An arginine on a strand of the target, with a second arginine two positions along, gave a distinctly basic edge to the site studied here. The target was a HIRAN domain-containing protein from Gammaproteobacteria, and the binder was an antibody Fv. All structures and binding effects described here were computed, and none was measured.

Target sequence: MLLQESPLAGYQYHRAPGIWQFLQIGETLRLRREPANRYDRNAISVWFKNEHLGYVPRSENRTLAQMMDRGELLEGRIVRLLEDDNPWRRIRFSVFLST

Starting Fv: VH: EVQLQESGPSLVKPSQTLSLTCSVTGDAGSIYLVSWIRKFPGNKLEYMGYISINGRAIYHPSLKSRISITRDTSKNQYYLQLNSVTTEDTATYYCASNDLEVWGAGTTVTVSS VL: DIVLTQSPATLSVTPGDSVSLSCRASQSIIDDLHWYQQKSHESPRLLIKYASRRLSGIPSRFSGSGSGTDFTLSINSVETEDFGMYFCQQSYSLPDTFGGGTKLEIK

Residues were numbered sequentially along each chain. In the starting model, light-chain Asp31 and Asp32 formed salt bridges with the target's Arg30 and Arg32, and CDR-L3 met target Lys49 and Asn50. The heavy chain lay along the target from Gln21 to Thr28. Each design was built on the running best, initially the starting Fv, and compared with it. Mutations were carried forward only when a design became the running best.

Light-chain Y50A, in CDR-L2, was predicted to weaken binding sharply. The tyrosine had rested against target Arg30, which alanine hardly reached. New contacts from heavy-chain Asp99 to target Thr28 and from light-chain Asp32 to Arg30 did not compensate. An aromatic ring offers a broad surface to an arginine side chain, and its removal probably left Arg30 poorly covered.

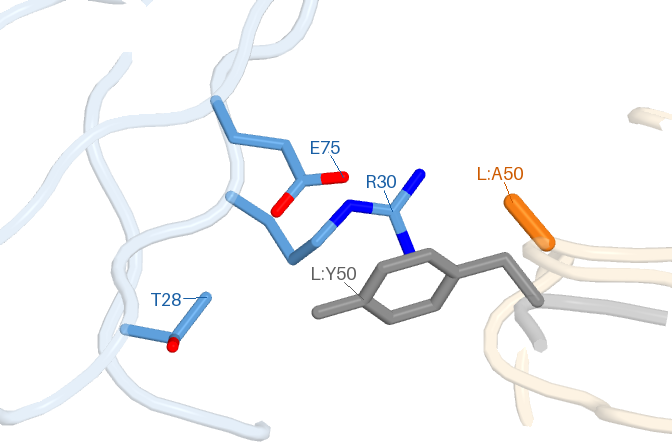
Light-chain Y50A, with the old side chain in gray, the new one in orange and target Thr28, Arg30 and Glu75 in blue. Throughout, dashed lines are the polar contacts of just the one model drawn; the text goes by what most predictions agree on, which may be fewer bonds.

With light-chain Y50F, the modelled interface was essentially unchanged. Phenylalanine kept the contact with target Arg30 and also lay against Glu75. Set beside the alanine result, this suggested that the ring mattered more than the hydroxyl in this background. Tyrosine was retained.

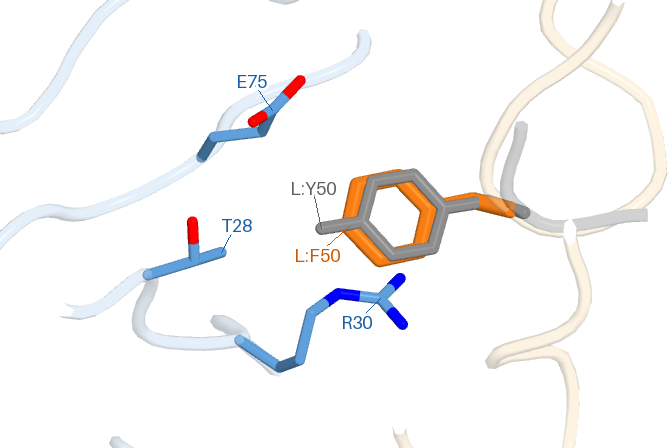
Light-chain Y50F with target Thr28, Arg30 and Glu75.

Light-chain Y92N, in CDR-L3, improved the modelled interface. Both residues touched target Asn50 and formed a main-chain hydrogen bond with it, so the local contacts did not explain the gain. Elsewhere in the light chain, Lys49 gained a hydrogen bond to target Ser98, Tyr50 reached Leu73, and Arg53 bonded to the backbone of Gly71. The smaller side chain may have let the light chain settle more closely. This design became the running best.

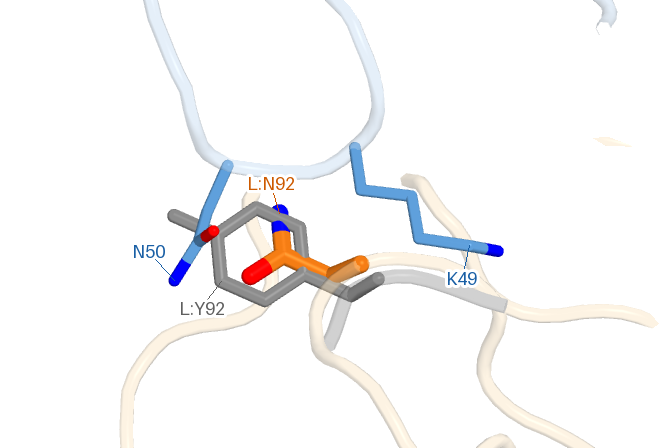
Light-chain Y92N with target Lys49 and Asn50.

Light-chain N92F was predicted to bind worse. The main-chain bond and contact with target Asn50 persisted, but the light-chain contacts from Lys49 to target Ser98 and from Tyr50 to Leu73 disappeared, as did that from heavy-chain Leu33 to Gly26. Restoring a ring thus undid part of what had accompanied asparagine, suggesting an indirect effect on the fit in this background.

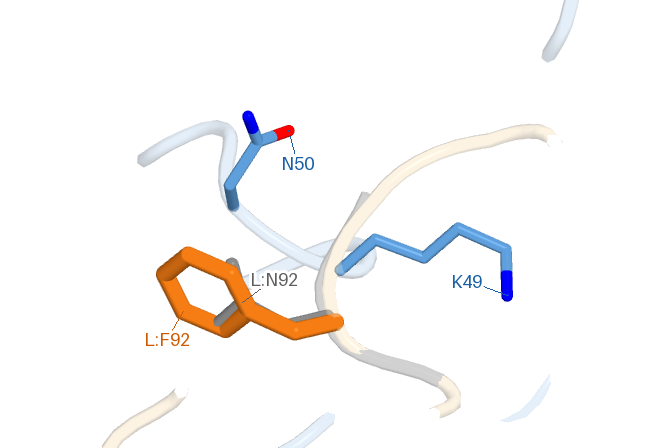
Light-chain N92F with target Lys49 and Asn50.

Heavy-chain S52I, in CDR-H2, was predicted to destabilize the complex substantially. Serine had sat against target Gln24, and isoleucine touched both Gln24 and Glu27. However, heavy-chain Tyr32 and Leu33 lost contact with target Gly26, and heavy-chain Ile58 with Phe22. A branched, nonpolar side chain was probably too bulky for this polar spot and displaced its neighbours.

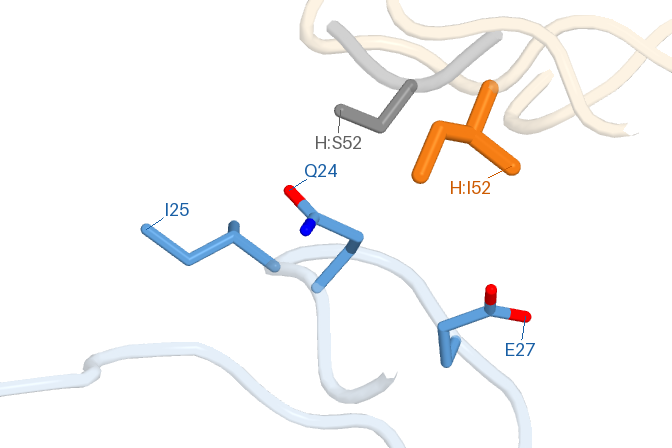
Heavy-chain S52I with target Gln24, Ile25 and Glu27.

The modelled interaction got stronger with heavy-chain N54G/light-chain R53Y. Asn54 in CDR-H2 had only grazed target Gln24 and Ile25, whereas glycine formed a main-chain hydrogen bond with Ile25, perhaps because it can adopt a wider range of backbone angles. Heavy-chain Ile53 gained contact with target Gly26, and heavy-chain Arg56 engaged Phe22 and its backbone, while heavy-chain Leu33 and Ile58 lost their contacts with Gly26 and Phe22, respectively.

In CDR-L2, Tyr53 gave up the arginine's bond to target Gly71 but stayed against Leu73. It also removed a positive charge that had been near target Arg30 in the starting model. The gain could not be assigned to either mutation alone, and both entered the running best.

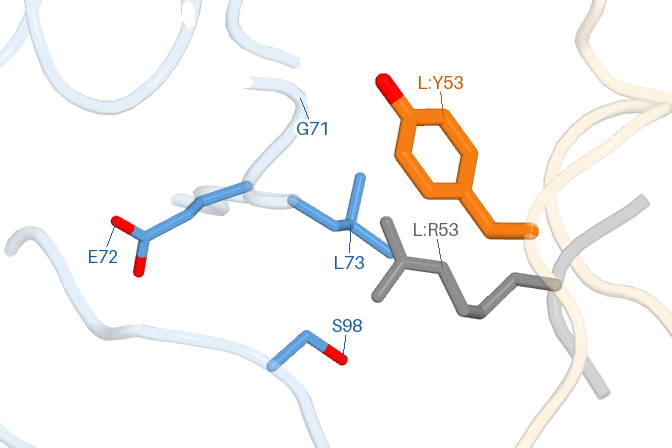
Light-chain R53Y with target Gly71, Glu72, Leu73 and Ser98.

Heavy-chain L33F/Y50S caused the modelled interface to deteriorate markedly. In CDR-H1, phenylalanine lay against target Gly26 and Glu27, which leucine had only brushed. In CDR-H2, serine made no lasting contact with the target, whereas tyrosine had both covered Glu27 and hydrogen-bonded to it. The contacts from heavy-chain Ile53 to target Gly26 and from Gly54 to Ile25 were also lost. Either the uncovering of Glu27 or crowding by the new ring could have been responsible.

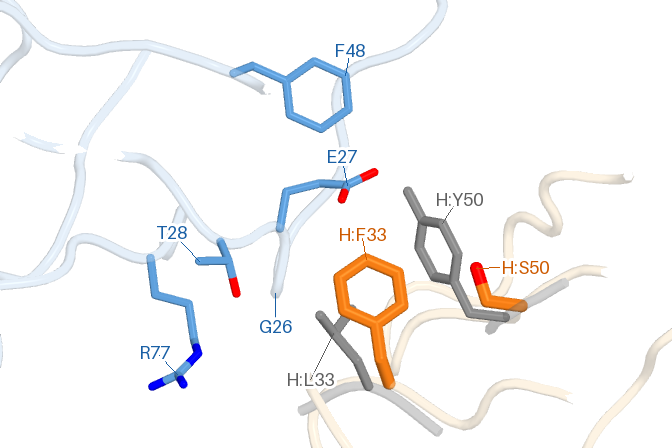
Heavy-chain L33F/Y50S with target Gly26, Glu27, Thr28, Phe48 and Arg77.

Heavy-chain Y32F/light-chain D31R was predicted to bind much worse. Phenylalanine in CDR-H1 preserved the tyrosine's contacts with target Gly26 and Arg77. In CDR-L1, arginine abolished the aspartate's salt bridges with target Arg30 and Arg32 and placed a positive charge beside Arg30. Heavy-chain Asp99 also lost its close fit against target Thr28. The charge reversal was the likelier cause, although it was not tested alone.

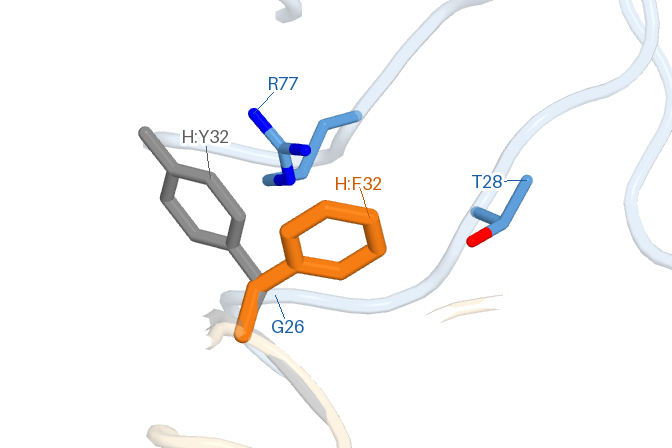
Heavy-chain Y32F with target Gly26, Thr28 and Arg77.

Heavy-chain S52D/I58F, both in CDR-H2, was predicted to weaken binding considerably. Aspartate kept the serine's contact and hydrogen bond with target Gln24 but not its bond to the Ile25 backbone, and the bond from heavy-chain Gly54 to Ile25 went too. Position 58 remained marginal to Gln24 with either side chain. Together with S52I, this suggested that position 52 needed a small, neutral residue to let the loop approach the target backbone, though a contribution from Phe58 was not excluded.

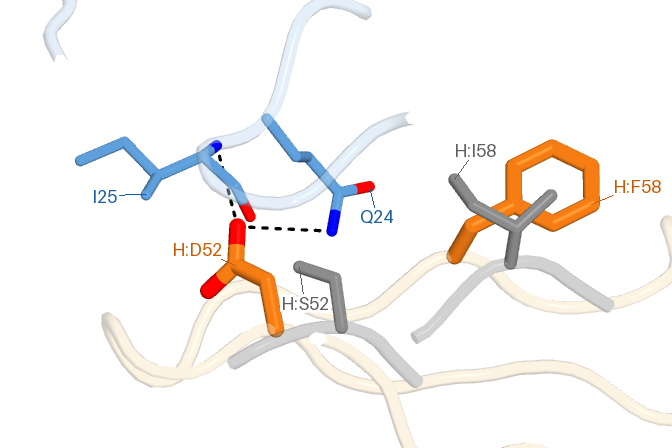
Heavy-chain S52D/I58F with target Gln24 and Ile25.

With heavy-chain D99Y/light-chain Y50W, the modelled interaction became far weaker. Tyrosine in CDR-H3 still touched target Thr28 and removed a negative charge near Glu75, but it lacked the aspartate's hydrogen bond to Thr28. Light-chain Trp50 kept the contacts with target Arg30 and Leu73 and the hydrogen bond that Tyr50 by then made to Glu75, but fitted less closely against that glutamate. The lost Thr28 bond or the added bulk at either position may have outweighed any relief of repulsion.

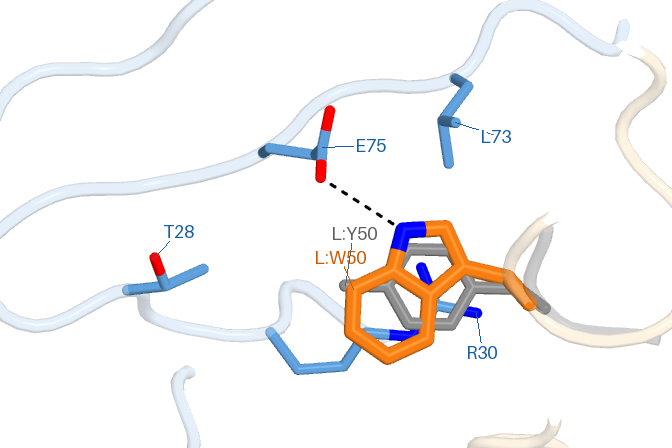
Light-chain Y50W with target Thr28, Arg30, Leu73 and Glu75.

Light-chain Y53Q was predicted to destabilize the complex greatly. Glutamine still touched target Leu73, and the visible changes lay in CDR-H2. There, heavy-chain Ile53 lost target Gly26, and Gly54 and Arg56 lost their bonds to the backbones of Ile25 and Phe22, although Arg56 gained contact with Gln21. This single mutation showed that tyrosine was favored over glutamine. A rigid ring on Leu73 may have steadied the whole Fv, but the local contacts did not establish this.

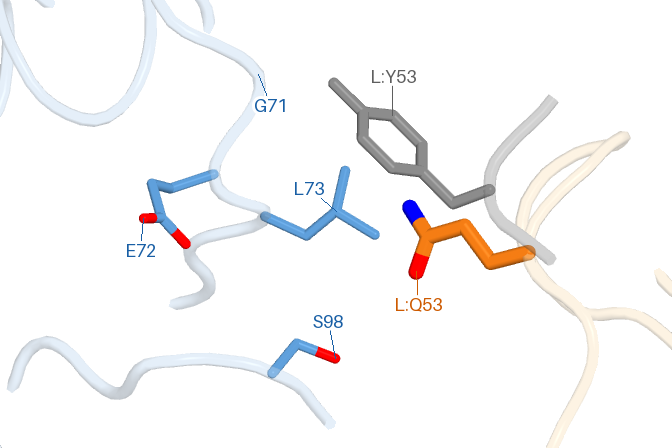
Light-chain Y53Q with target Gly71, Glu72, Leu73 and Ser98.

The modelled interface deteriorated severely with heavy-chain I58E/light-chain Y50F. Position 58 stayed peripheral, skimming target Phe22 instead of Gln24. Light-chain Phe50 remained against target Arg30 and Leu73 but lost both the contact and the hydrogen bond with Glu75. The Fv moved on the target, and light-chain Ile30 and Asp31 disengaged from Arg32. Since Y50F had earlier been neutral, the new charge was a plausible cause, but the Tyr50 hydroxyl had acquired a partner in the meantime and might also have mattered.

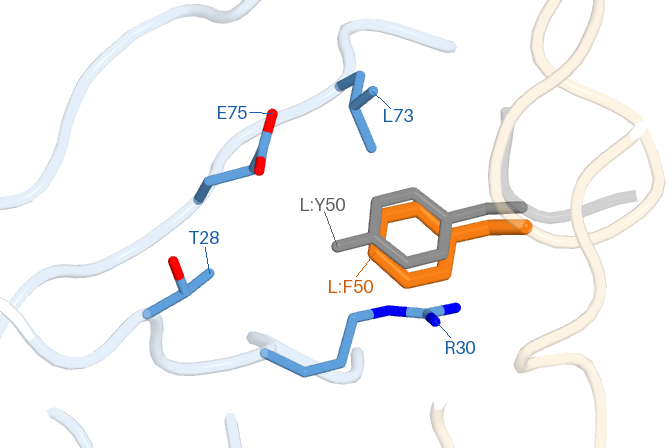
Light-chain Y50F with target Thr28, Arg30, Leu73 and Glu75.

Heavy-chain I53S/light-chain Y50F was predicted to bind worse. Serine in CDR-H2 exchanged the isoleucine's nonpolar contacts with target Ile25 and Gly26 for a hydrogen bond to the Ile25 backbone, and heavy-chain Ser52 came against Gly26. Light-chain Phe50 retained its contacts with target Arg30, Leu73 and Glu75, losing only the hydrogen bond. The new polar contact apparently did not repay the loss of nonpolar surface, of the hydroxyl, or of both.

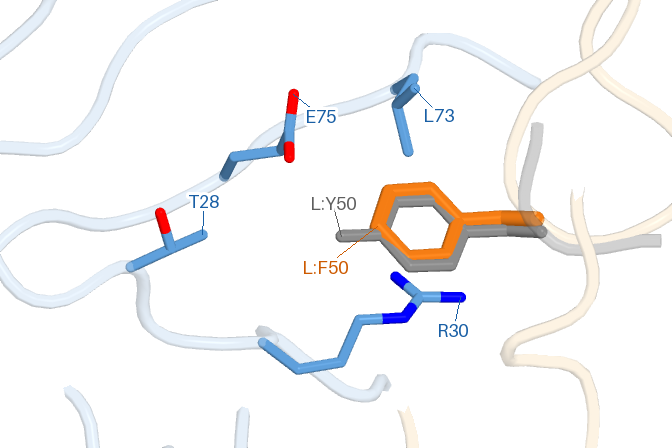
Light-chain Y50F with target Thr28, Arg30, Leu73 and Glu75.

Light-chain D31L/N92K weakened the modelled interaction. Leucine could not form the aspartate's salt bridges with target Arg30 and Arg32 and scarcely met Arg30, while lysine preserved the main-chain bond to Asn50. Light-chain Ile30 lost target Arg32, and heavy-chain Arg56 lost Phe22. As with D31R, the result was consistent with a need for an acid at position 31, although adding lysine near a basic surface may have contributed.

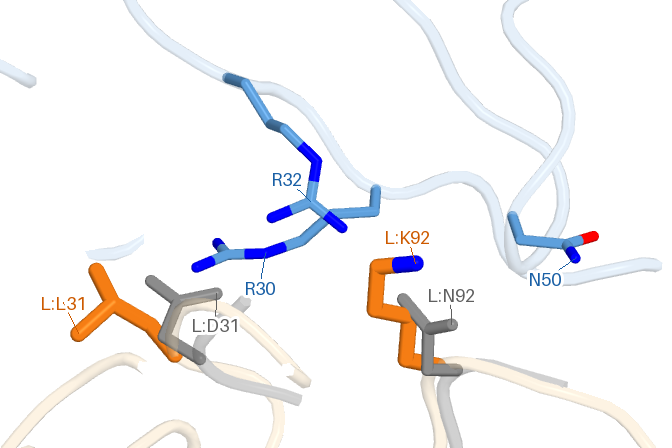
Light-chain D31L/N92K with target Arg30, Arg32 and Asn50.

Light-chain S93A, in CDR-L3, left predicted binding about the same and was not adopted. Serine had hydrogen-bonded to target Asn50, with which alanine made only slight contact. The bond therefore seemed dispensable, perhaps because water could satisfy these polar groups equally well.

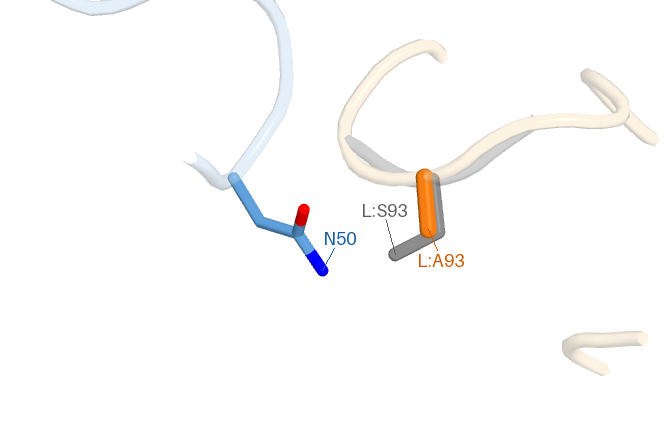
Light-chain S93A with target Asn50.

Heavy-chain Y50F/light-chain D96N was predicted to weaken binding drastically. Phenylalanine still covered target Glu27 but could not hydrogen-bond to it, and asparagine in CDR-L3 reduced the salt bridge with target Lys49 to a hydrogen bond. Heavy-chain Ile53 and Gly54 lost their respective contacts with target Gly26 and Ile25, and heavy-chain Glu101 no longer sat near Glu75. Both mutations preserved shape while diminishing an interaction with a charged residue, so polar chemistry probably mattered at one or both positions.

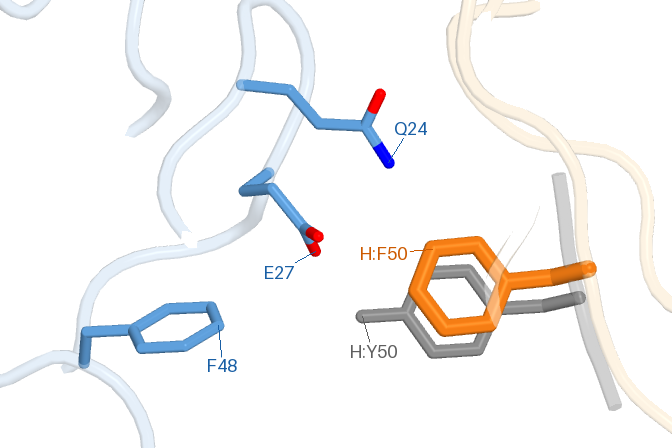
Heavy-chain Y50F with target Gln24, Glu27 and Phe48.

Heavy-chain L33I/light-chain N92F made no appreciable difference to the modelled interface, and the running best stood. Isoleucine, like leucine, only grazed target Gly26, Glu27, Thr28 and Arg77. Phenylalanine kept the main-chain bond to target Asn50 and added contact with it, while light-chain Ser93 lost its bond to that residue. N92F alone had been unfavorable earlier, so its cost either depended on the background or was offset by Ile33.

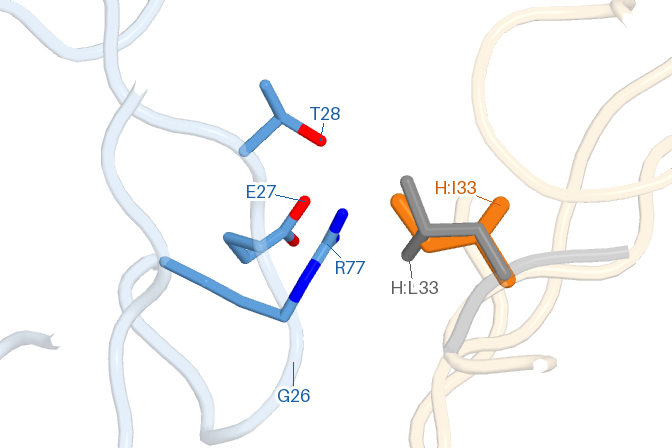
Heavy-chain L33I with target Gly26, Glu27, Thr28 and Arg77.

The best design overall combined heavy-chain N54G with light-chain R53Y/Y92N. It was predicted to bind far better than the starting Fv, and its interface was modelled with confidence.

Final Fv: VH: EVQLQESGPSLVKPSQTLSLTCSVTGDAGSIYLVSWIRKFPGNKLEYMGYISIGGRAIYHPSLKSRISITRDTSKNQYYLQLNSVTTEDTATYYCASNDLEVWGAGTTVTVSS VL: DIVLTQSPATLSVTPGDSVSLSCRASQSIIDDLHWYQQKSHESPRLLIKYASYRLSGIPSRFSGSGSGTDFTLSINSVETEDFGMYFCQQSNSLPDTFGGGTKLEIK

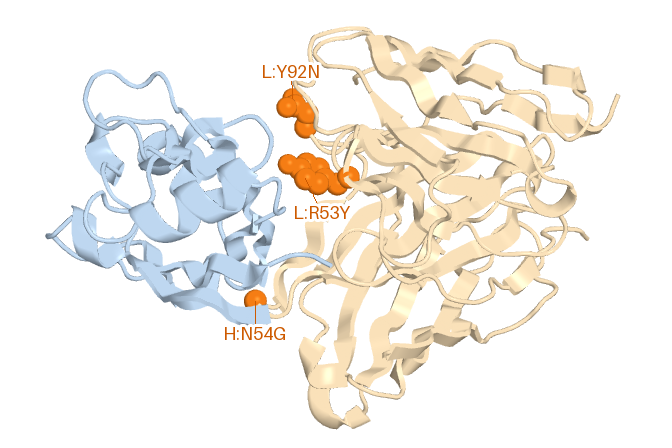
The final complex, with the target in pale blue, the binder in pale orange and the side chains that differ from the start as orange spheres.

On the light-chain side, the predictions favored acids at positions 31 and 32 facing target Arg30 and Arg32, an aromatic ring at 50 over Arg30, and tyrosine at 53 against Leu73. The best model also paired light-chain Asp96 with target Lys49, and light-chain Lys49 with target Glu75. Target Asn50 was held through the main chain of position 92, where asparagine was preferred in the earlier background, while the hydroxyl at 93 was optional.

On the heavy-chain side, the predictions favored a close approach of CDR-H2 to target Gln24, Ile25 and Gly26, with a small serine at 52, a nonpolar isoleucine at 53 and glycine at 54. They also favored keeping hydrogen-bonding residues at 50 for target Glu27 and at 99 for Thr28. Of these heavy-chain preferences, only that at 52 was tested by a single mutation. The changes to avoid, according to the predictions, were bulk at heavy-chain 52, loss of the ring at light-chain 50 or 53 and, less certainly, loss or reversal of the negative charges facing the target's arginines and Lys49.